User: What surface of bacterial acyl carrier protein does this 83-residue minibinder cover?

Target: MSVNLETVARQKLAAVLTSPVEIGLLDADANMRDAYGLTSLNKILFITSLCQEAGINLTGLTEGDLAHMNTLGDVIRILAPLVDAPAVNHLQGA

Starting binder: SPTLKDVYEIERKKLKKLLEDNPDVFSEREIKEALKFVEDVYEAFVKKGKELGLGDSPGLVNSLRQTLAKIIRLIQGFVKANQ

Folding the sequences together gives this model.
Amino acid sequence: MSVNLETVARQKLAAVLTSPVEIGLLDADANMRDAYGLTSLNKILFITSLCQEAGINLTGLTEGDLAHMNTLGDVIRILAPLVDAPAVNHLQGA
Amino acid sequence: SPTLKDVYEIERKKLKKLLEDNPDVFSEREIKEALKFVEDVYEAFVKKGKELGLGDSPGLVNSLRQTLAKIIRLIQGFVKANQ
Repeated sequence: MSVNLETVARQKLAAVLTSPVEIGLLDADANMRDAYGLTSLNKILFITSLCQEAGINLTGLTEGDLAHMNTLGDVIRILAPLVDAPAVNHLQGA
Repeated sequence: SPTLKDVYEIERKKLKKLLEDNPDVFSEREIKEALKFVEDVYEAFVKKGKELGLGDSPGLVNSLRQTLAKIIRLIQGFVKANQ
């Protein structure tokens, strides 16, 4: 897959921040709440927007996954396995 | 049988109520952004349905329902975690 998950994640994160930030200046190791004021709601919107753009099935995403997504690095690490999940009848949530 | 629009309207109302019932957690701007976002999700499903020739097929409608319900469930979980 040539889609760069990090690039899309940077774009979607920047889109939900209240202060403009150049996507290249976003620090992938920074805590997004602390560094960029990412609210809990905007985190959910950011992640679901990213999943929609990247073709990731949201049914695999849990509240626990969100709790572990504190940096862009975390987001990419947690979502990467979901990119390959078969869409059709994926064992219906097995 | 339910359409994409039927599902969107139901789930949007649920989301709006959830957000407005928690004004100490969600600002007015955030509420507007969230409602705009689910509208955009709905429009993407409509576009996908047209592009794939699926229209309001049960599979596509169910996929939209699951997507919006998941968004709402994640937000509910966050609200509970902030209590």

Model: Its second and third helices cover a largely hydrophobic patch formed by the target's Leu41, Ile44, Leu45, Leu58, Leu61 and Leu66, interspersed with polar Ser40, Thr48 and Ser49. All structures and binding effects here are computed and would need confirming by experiment.

User: With the starting binder as the current lead, what does R73H do?

Model: Arg73, on binder helix 3, grazes target Glu63. Predicted binding is essentially unchanged. Histidine keeps that marginal contact, suggesting that arginine's charge contributes little.

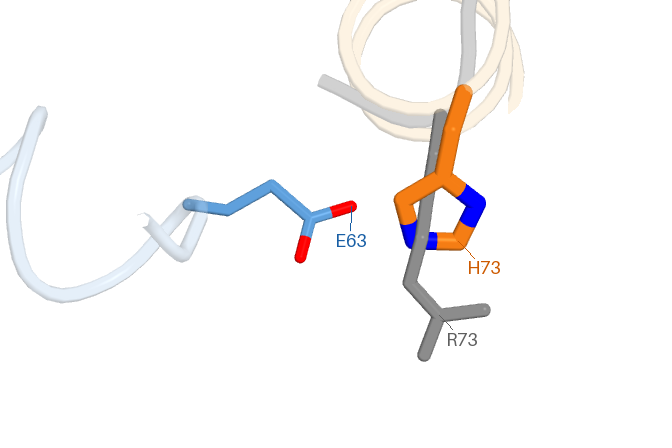
R73H beside target Glu63, with the old side chain gray, the new one orange and the target residue blue. Throughout, dashed lines are the polar contacts of just the one model drawn; a bond that most other predictions lack is treated as absent in the text.

User: And I31Y?

Model: Ile31, on binder helix 2, has no stable target contact. The substitution leaves predicted binding about level. Tyrosine also finds no partner, and binder Thr67 loses contact with target Leu58.

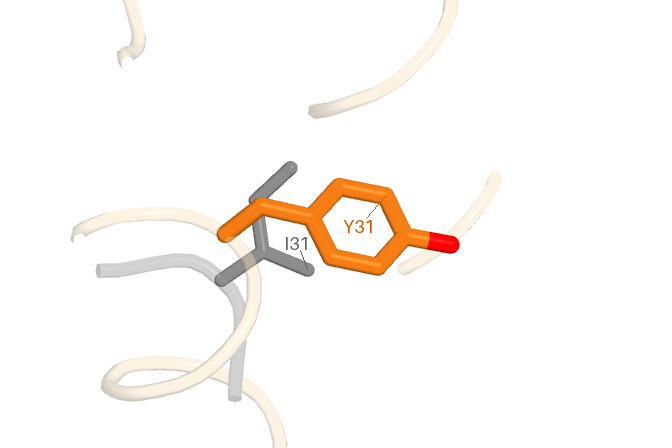
I31Y, with no target residue near enough to show.

User: What about Q66T?

Model: Gln66, on binder helix 3, brushes target Thr59. Modelled binding hardly changes. That touch disappears, as does binder Thr67's contact with target Leu58, so neither seems essential.

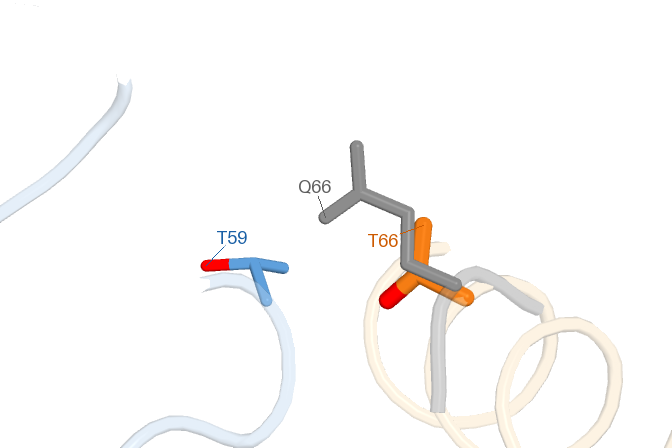
Q66T near target Thr59.

User: How does K70Y fare?

Model: Lys70, on binder helix 3, rests against target Leu58 and Leu61 and hydrogen-bonds to the latter's backbone. Tyrosine is predicted to weaken binding. The complex cannot be placed reliably, but a rigid ring probably cannot mimic lysine's flexible reach to the backbone.

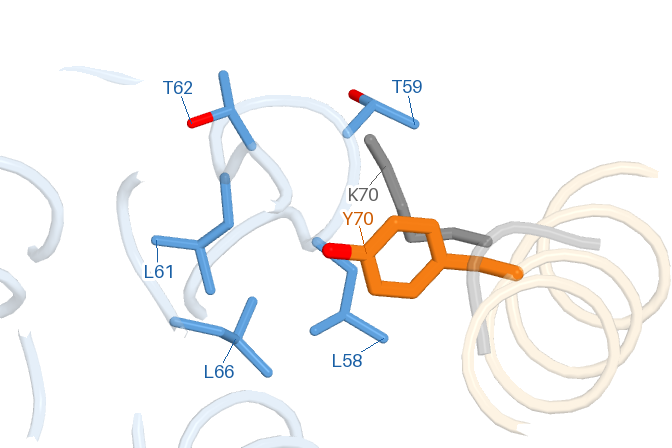
K70Y among target Leu58, Thr59, Leu61, Thr62 and Leu66.

User: What if one step combines E30Y and F37W?

Model: On binder helix 2, Glu30 meets target Leu41, while Phe37 covers target Leu45, Thr48 and Ser49. The pair is predicted to weaken binding greatly. No dependable arrangement emerges. The larger rings may crowd the interface, though neither can be blamed individually.

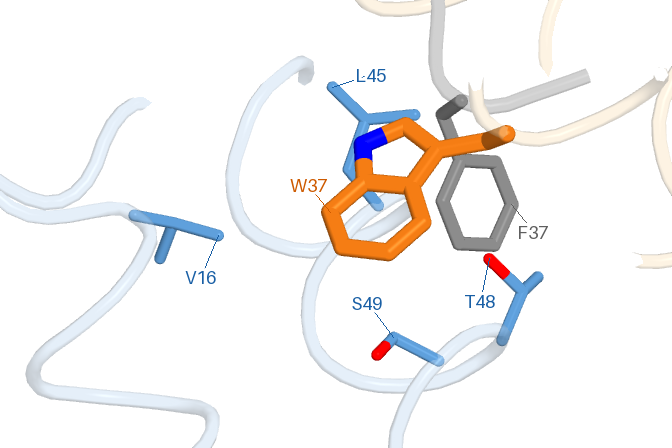
F37W with target Val16, Leu45, Thr48 and Ser49.

User: And E30H with R73N?

Model: Binder Glu30 lies against target Leu41, and binder Arg73 skims target Glu63. This step is predicted to weaken binding, and the new contacts are uncertain. Position 73 tolerates histidine, which casts suspicion on position 30 without isolating it.

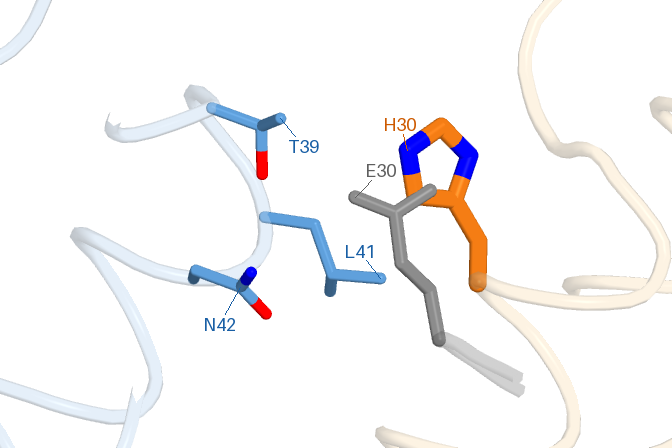
E30H near target Thr39, Leu41 and Asn42.

User: What happens with I75F?

Model: Ile75, on binder helix 3, nestles against target Leu41 and Ile44. Phenylalanine here is predicted to weaken binding. Its placement is unclear, but the ring may be too bulky for this spot.

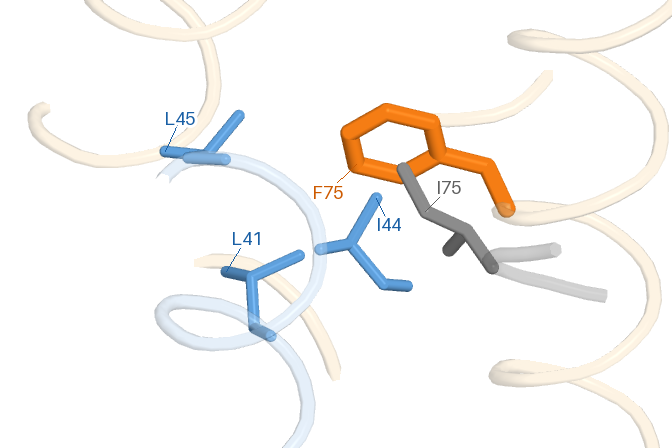
I75F facing target Leu41, Ile44 and Leu45.

User: What about F37I?

Model: Binder Phe37 spans target Leu45, Thr48 and Ser49. Predicted binding stays similar, so the starting binder remains the current lead. Isoleucine keeps the first two contacts, while binder Ala44 gains target Gln52 and binder Ile71 gains target Leu58. The phenyl ring appears dispensable.

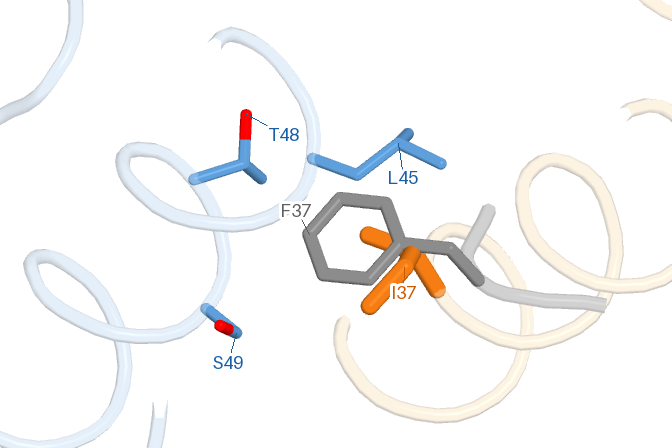
F37I against target Leu45, Thr48 and Ser49.

User: And F37H?

Model: This replaces the same phenylalanine over target Leu45, Thr48 and Ser49. It is predicted to strengthen binding greatly and becomes the current lead. Histidine retains all three contacts and adds a hydrogen bond to Thr48. A compact polar ring likely suits this mixture of leucine and hydroxyl groups.

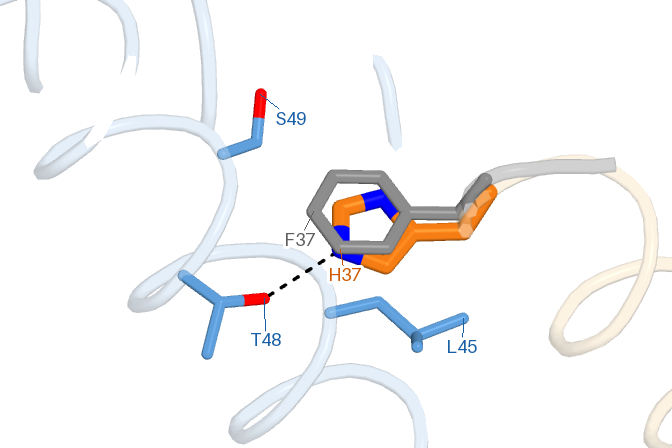
F37H against target Leu45, Thr48 and Ser49.

User: From there, what does L74V do?

Model: Leu74, on binder helix 3, contacts target Ile44 and Leu66. Shortening it is predicted to weaken binding sharply. There is no trustworthy geometry to inspect, but valine probably cannot bridge those hydrophobic residues.

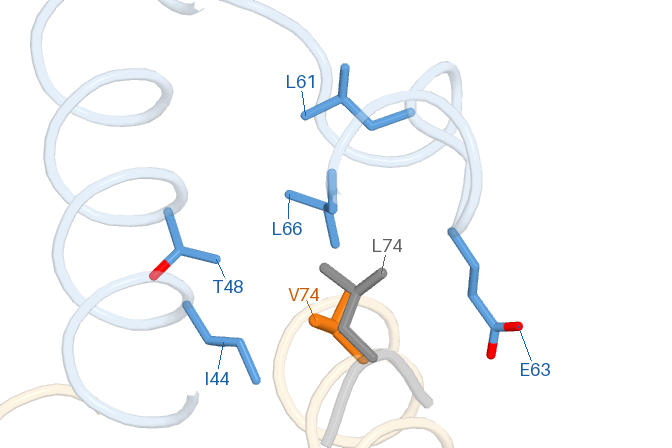
L74V among target Ile44, Thr48, Leu61, Glu63 and Leu66.

User: How about E33Q with R73Q?

Model: Glu33, on binder helix 2, lightly touches target Asn42 and Leu45, while binder Arg73 grazes target Glu63. Together the substitutions are predicted to strengthen binding, and both join the current lead. The glutamines keep those touches, and Gln33 also brushes target Ala15 and Val16. Binder Lys70 gains packing against target Thr59 and a hydrogen bond to its backbone. That bond, or removing a charge beside nonpolar residues, may help, but neither substitution earns separate credit.

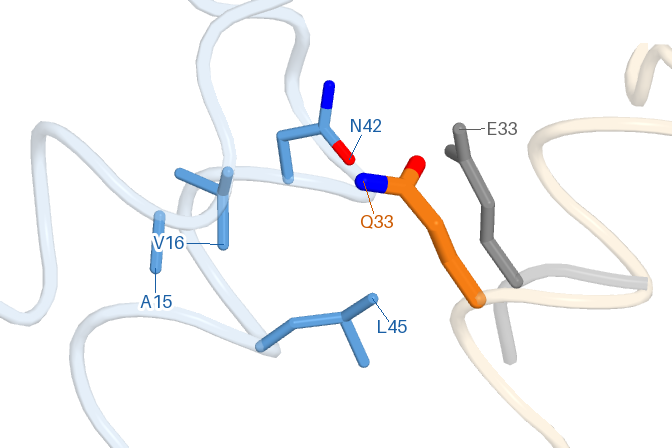
E33Q near target Ala15, Val16, Asn42 and Leu45.

User: What does A34Q do?

Model: Ala34, on binder helix 2, sits against target Leu45. The substitution is predicted to weaken binding. Glutamine reaches target Leu41 as well as Leu45, but burying its amide between leucines may cost more than the contact returns.

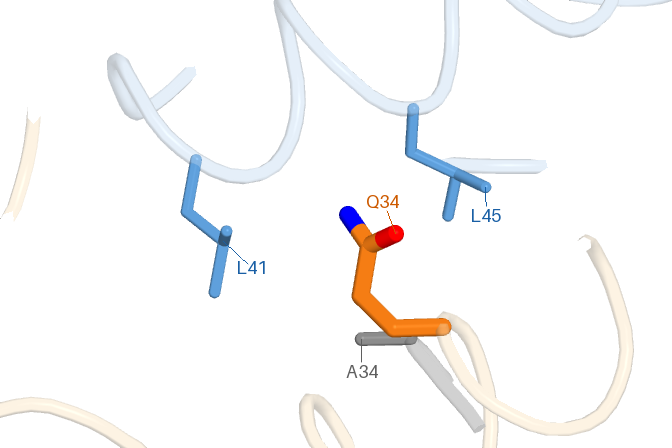
A34Q beside target Leu41 and Leu45.

User: And S63E?

Model: Ser63, on binder helix 3, just reaches the target's terminal Ala94. Little change in binding is predicted. Glutamate has no lasting target contact, consistent with a peripheral position.

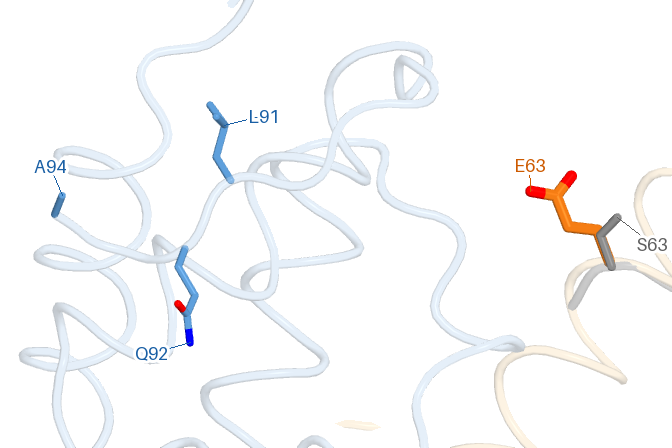
S63E near target Leu91, Gln92 and Ala94.

User: What about H37Q?

Model: Binder His37 covers target Leu45, Thr48 and Ser49, hydrogen-bonding to Thr48. Replacing it is predicted to weaken binding. Glutamine keeps that bond and adds one to Leu45's backbone, but loses the packing against Thr48, and binder Lys70 loses its bond to target Thr59. Histidine's shape therefore seems to matter alongside its hydrogen bonding.

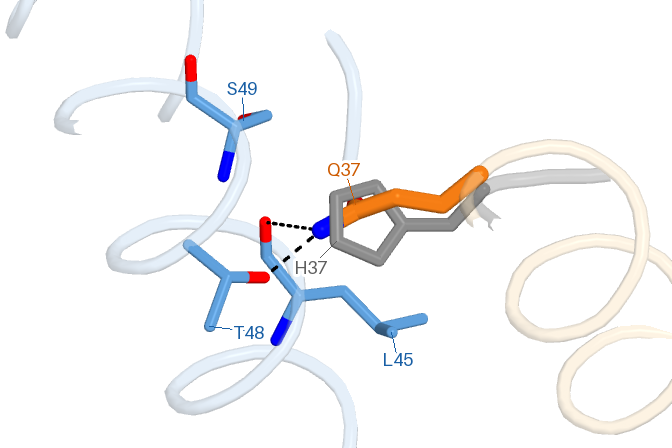
H37Q with target Leu45, Thr48 and Ser49.

User: How does Q66R fare?

Model: Binder Gln66 has only a glancing contact with target Thr59. Computed binding holds about steady. Arginine skims target Asn57 as well, probably too lightly to matter.

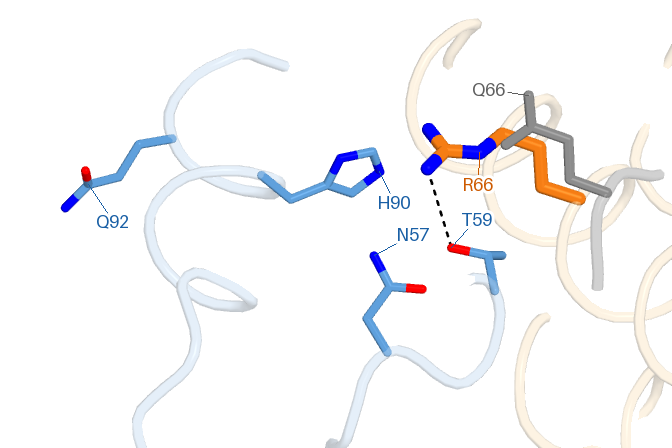
Q66R near target Asn57, Thr59, His90 and Gln92.

User: And F78V?

Model: Phe78, on binder helix 3, leans on target Ser40. Valine is predicted to strengthen binding substantially and is carried into the current lead. It keeps the Ser40 contact, while binder Glu30 gains packing against target Thr39. A smaller side chain may let this end of the binder settle more comfortably.

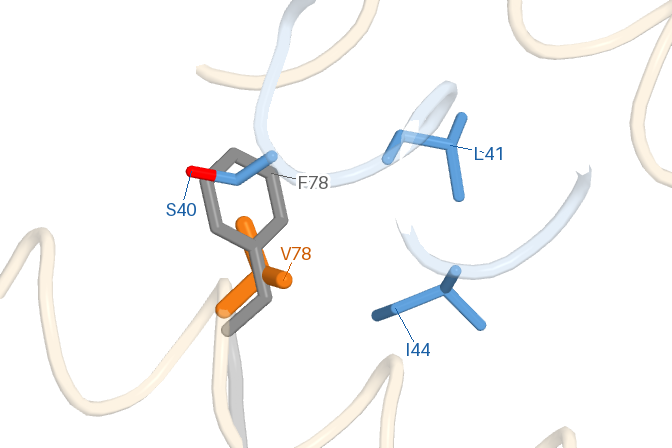
F78V beside target Ser40, Leu41 and Ile44.

User: What about E20D with V78I?

Model: Glu20, on binder helix 1, has no persistent target contact, and binder Val78 meets target Ser40. Predicted binding is comparable, so the current lead stands. Asp20 stays off the interface, while Ile78 adds target Leu41 and Ile44. Either branched side chain appears to fit.

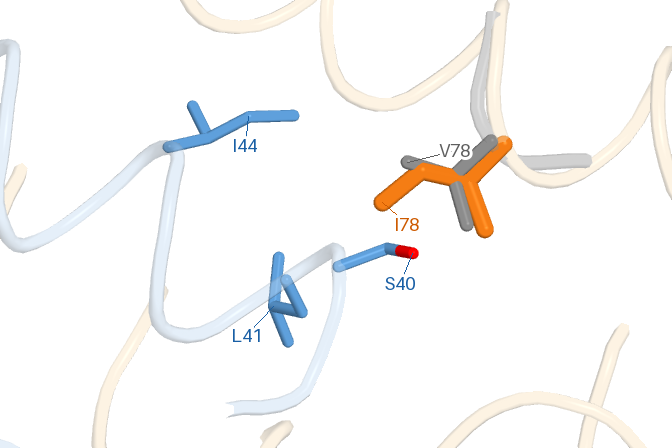
V78I beside target Ser40, Leu41 and Ile44.

User: And R29E with E30D?

Model: On binder helix 2, Arg29 contacts target Thr18, while Glu30 lies against target Thr39 and Leu41, hydrogen-bonding to Thr39. This step has little predicted effect on binding and is not kept. Glu29 loses Thr18, Asp30 retains only Leu41, and binder Ala34 parts from target Leu45. The contacts do not explain why these losses are tolerated.

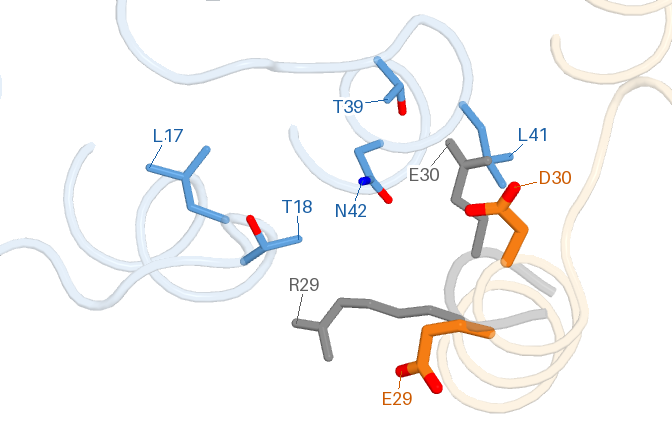
R29E and E30D with target Leu17, Thr18, Thr39, Leu41 and Asn42.

User: Which design ranks highest overall?

Model: The one carrying E33Q, F37H, R73Q and F78V, which together are predicted to strengthen binding greatly over the start.

Its sequence: SPTLKDVYEIERKKLKKLLEDNPDVFSEREIKQALKHVEDVYEAFVKKGKELGLGDSPGLVNSLRQTLAKIIQLIQGVVKANQ

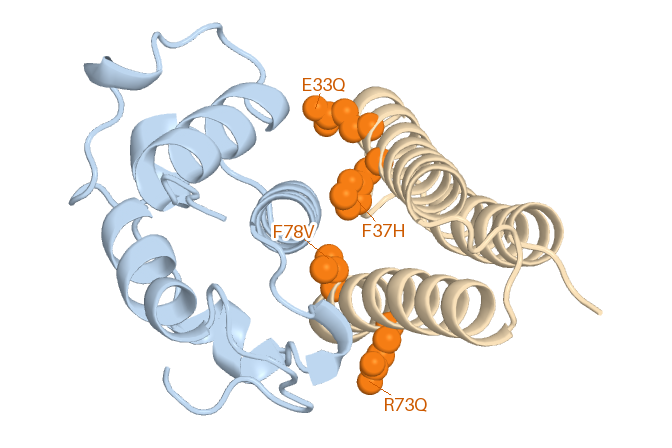
The final complex, with the target pale blue, the binder pale orange and side chains that differ from the start as orange spheres.

User: What does this target want from a binder?

Model: The predictions favor an aliphatic core with well-placed polar groups. Binder Ile71 covers target Thr48, binder Leu74 reaches target Ile44, Leu61 and Leu66, and binder Ile75 meets target Leu41 and Ile44. Around that core, they favor histidine at binder position 37 to pack against and hydrogen-bond with target Thr48, lysine at 70 to reach the backbone of target Thr59 and Leu61, and valine or isoleucine at 78 beside target Ser40. Alanine suits binder position 34, and glutamines at 33 and 73 are favored as a pair.

They argue against large rings at binder positions 70, 75 and 78, valine at 74 and glutamine at 34. Rings at 30 and tryptophan at 37 are suspect, though seen only in paired substitutions. Throughout, fit appears to matter more than simply adding contacts.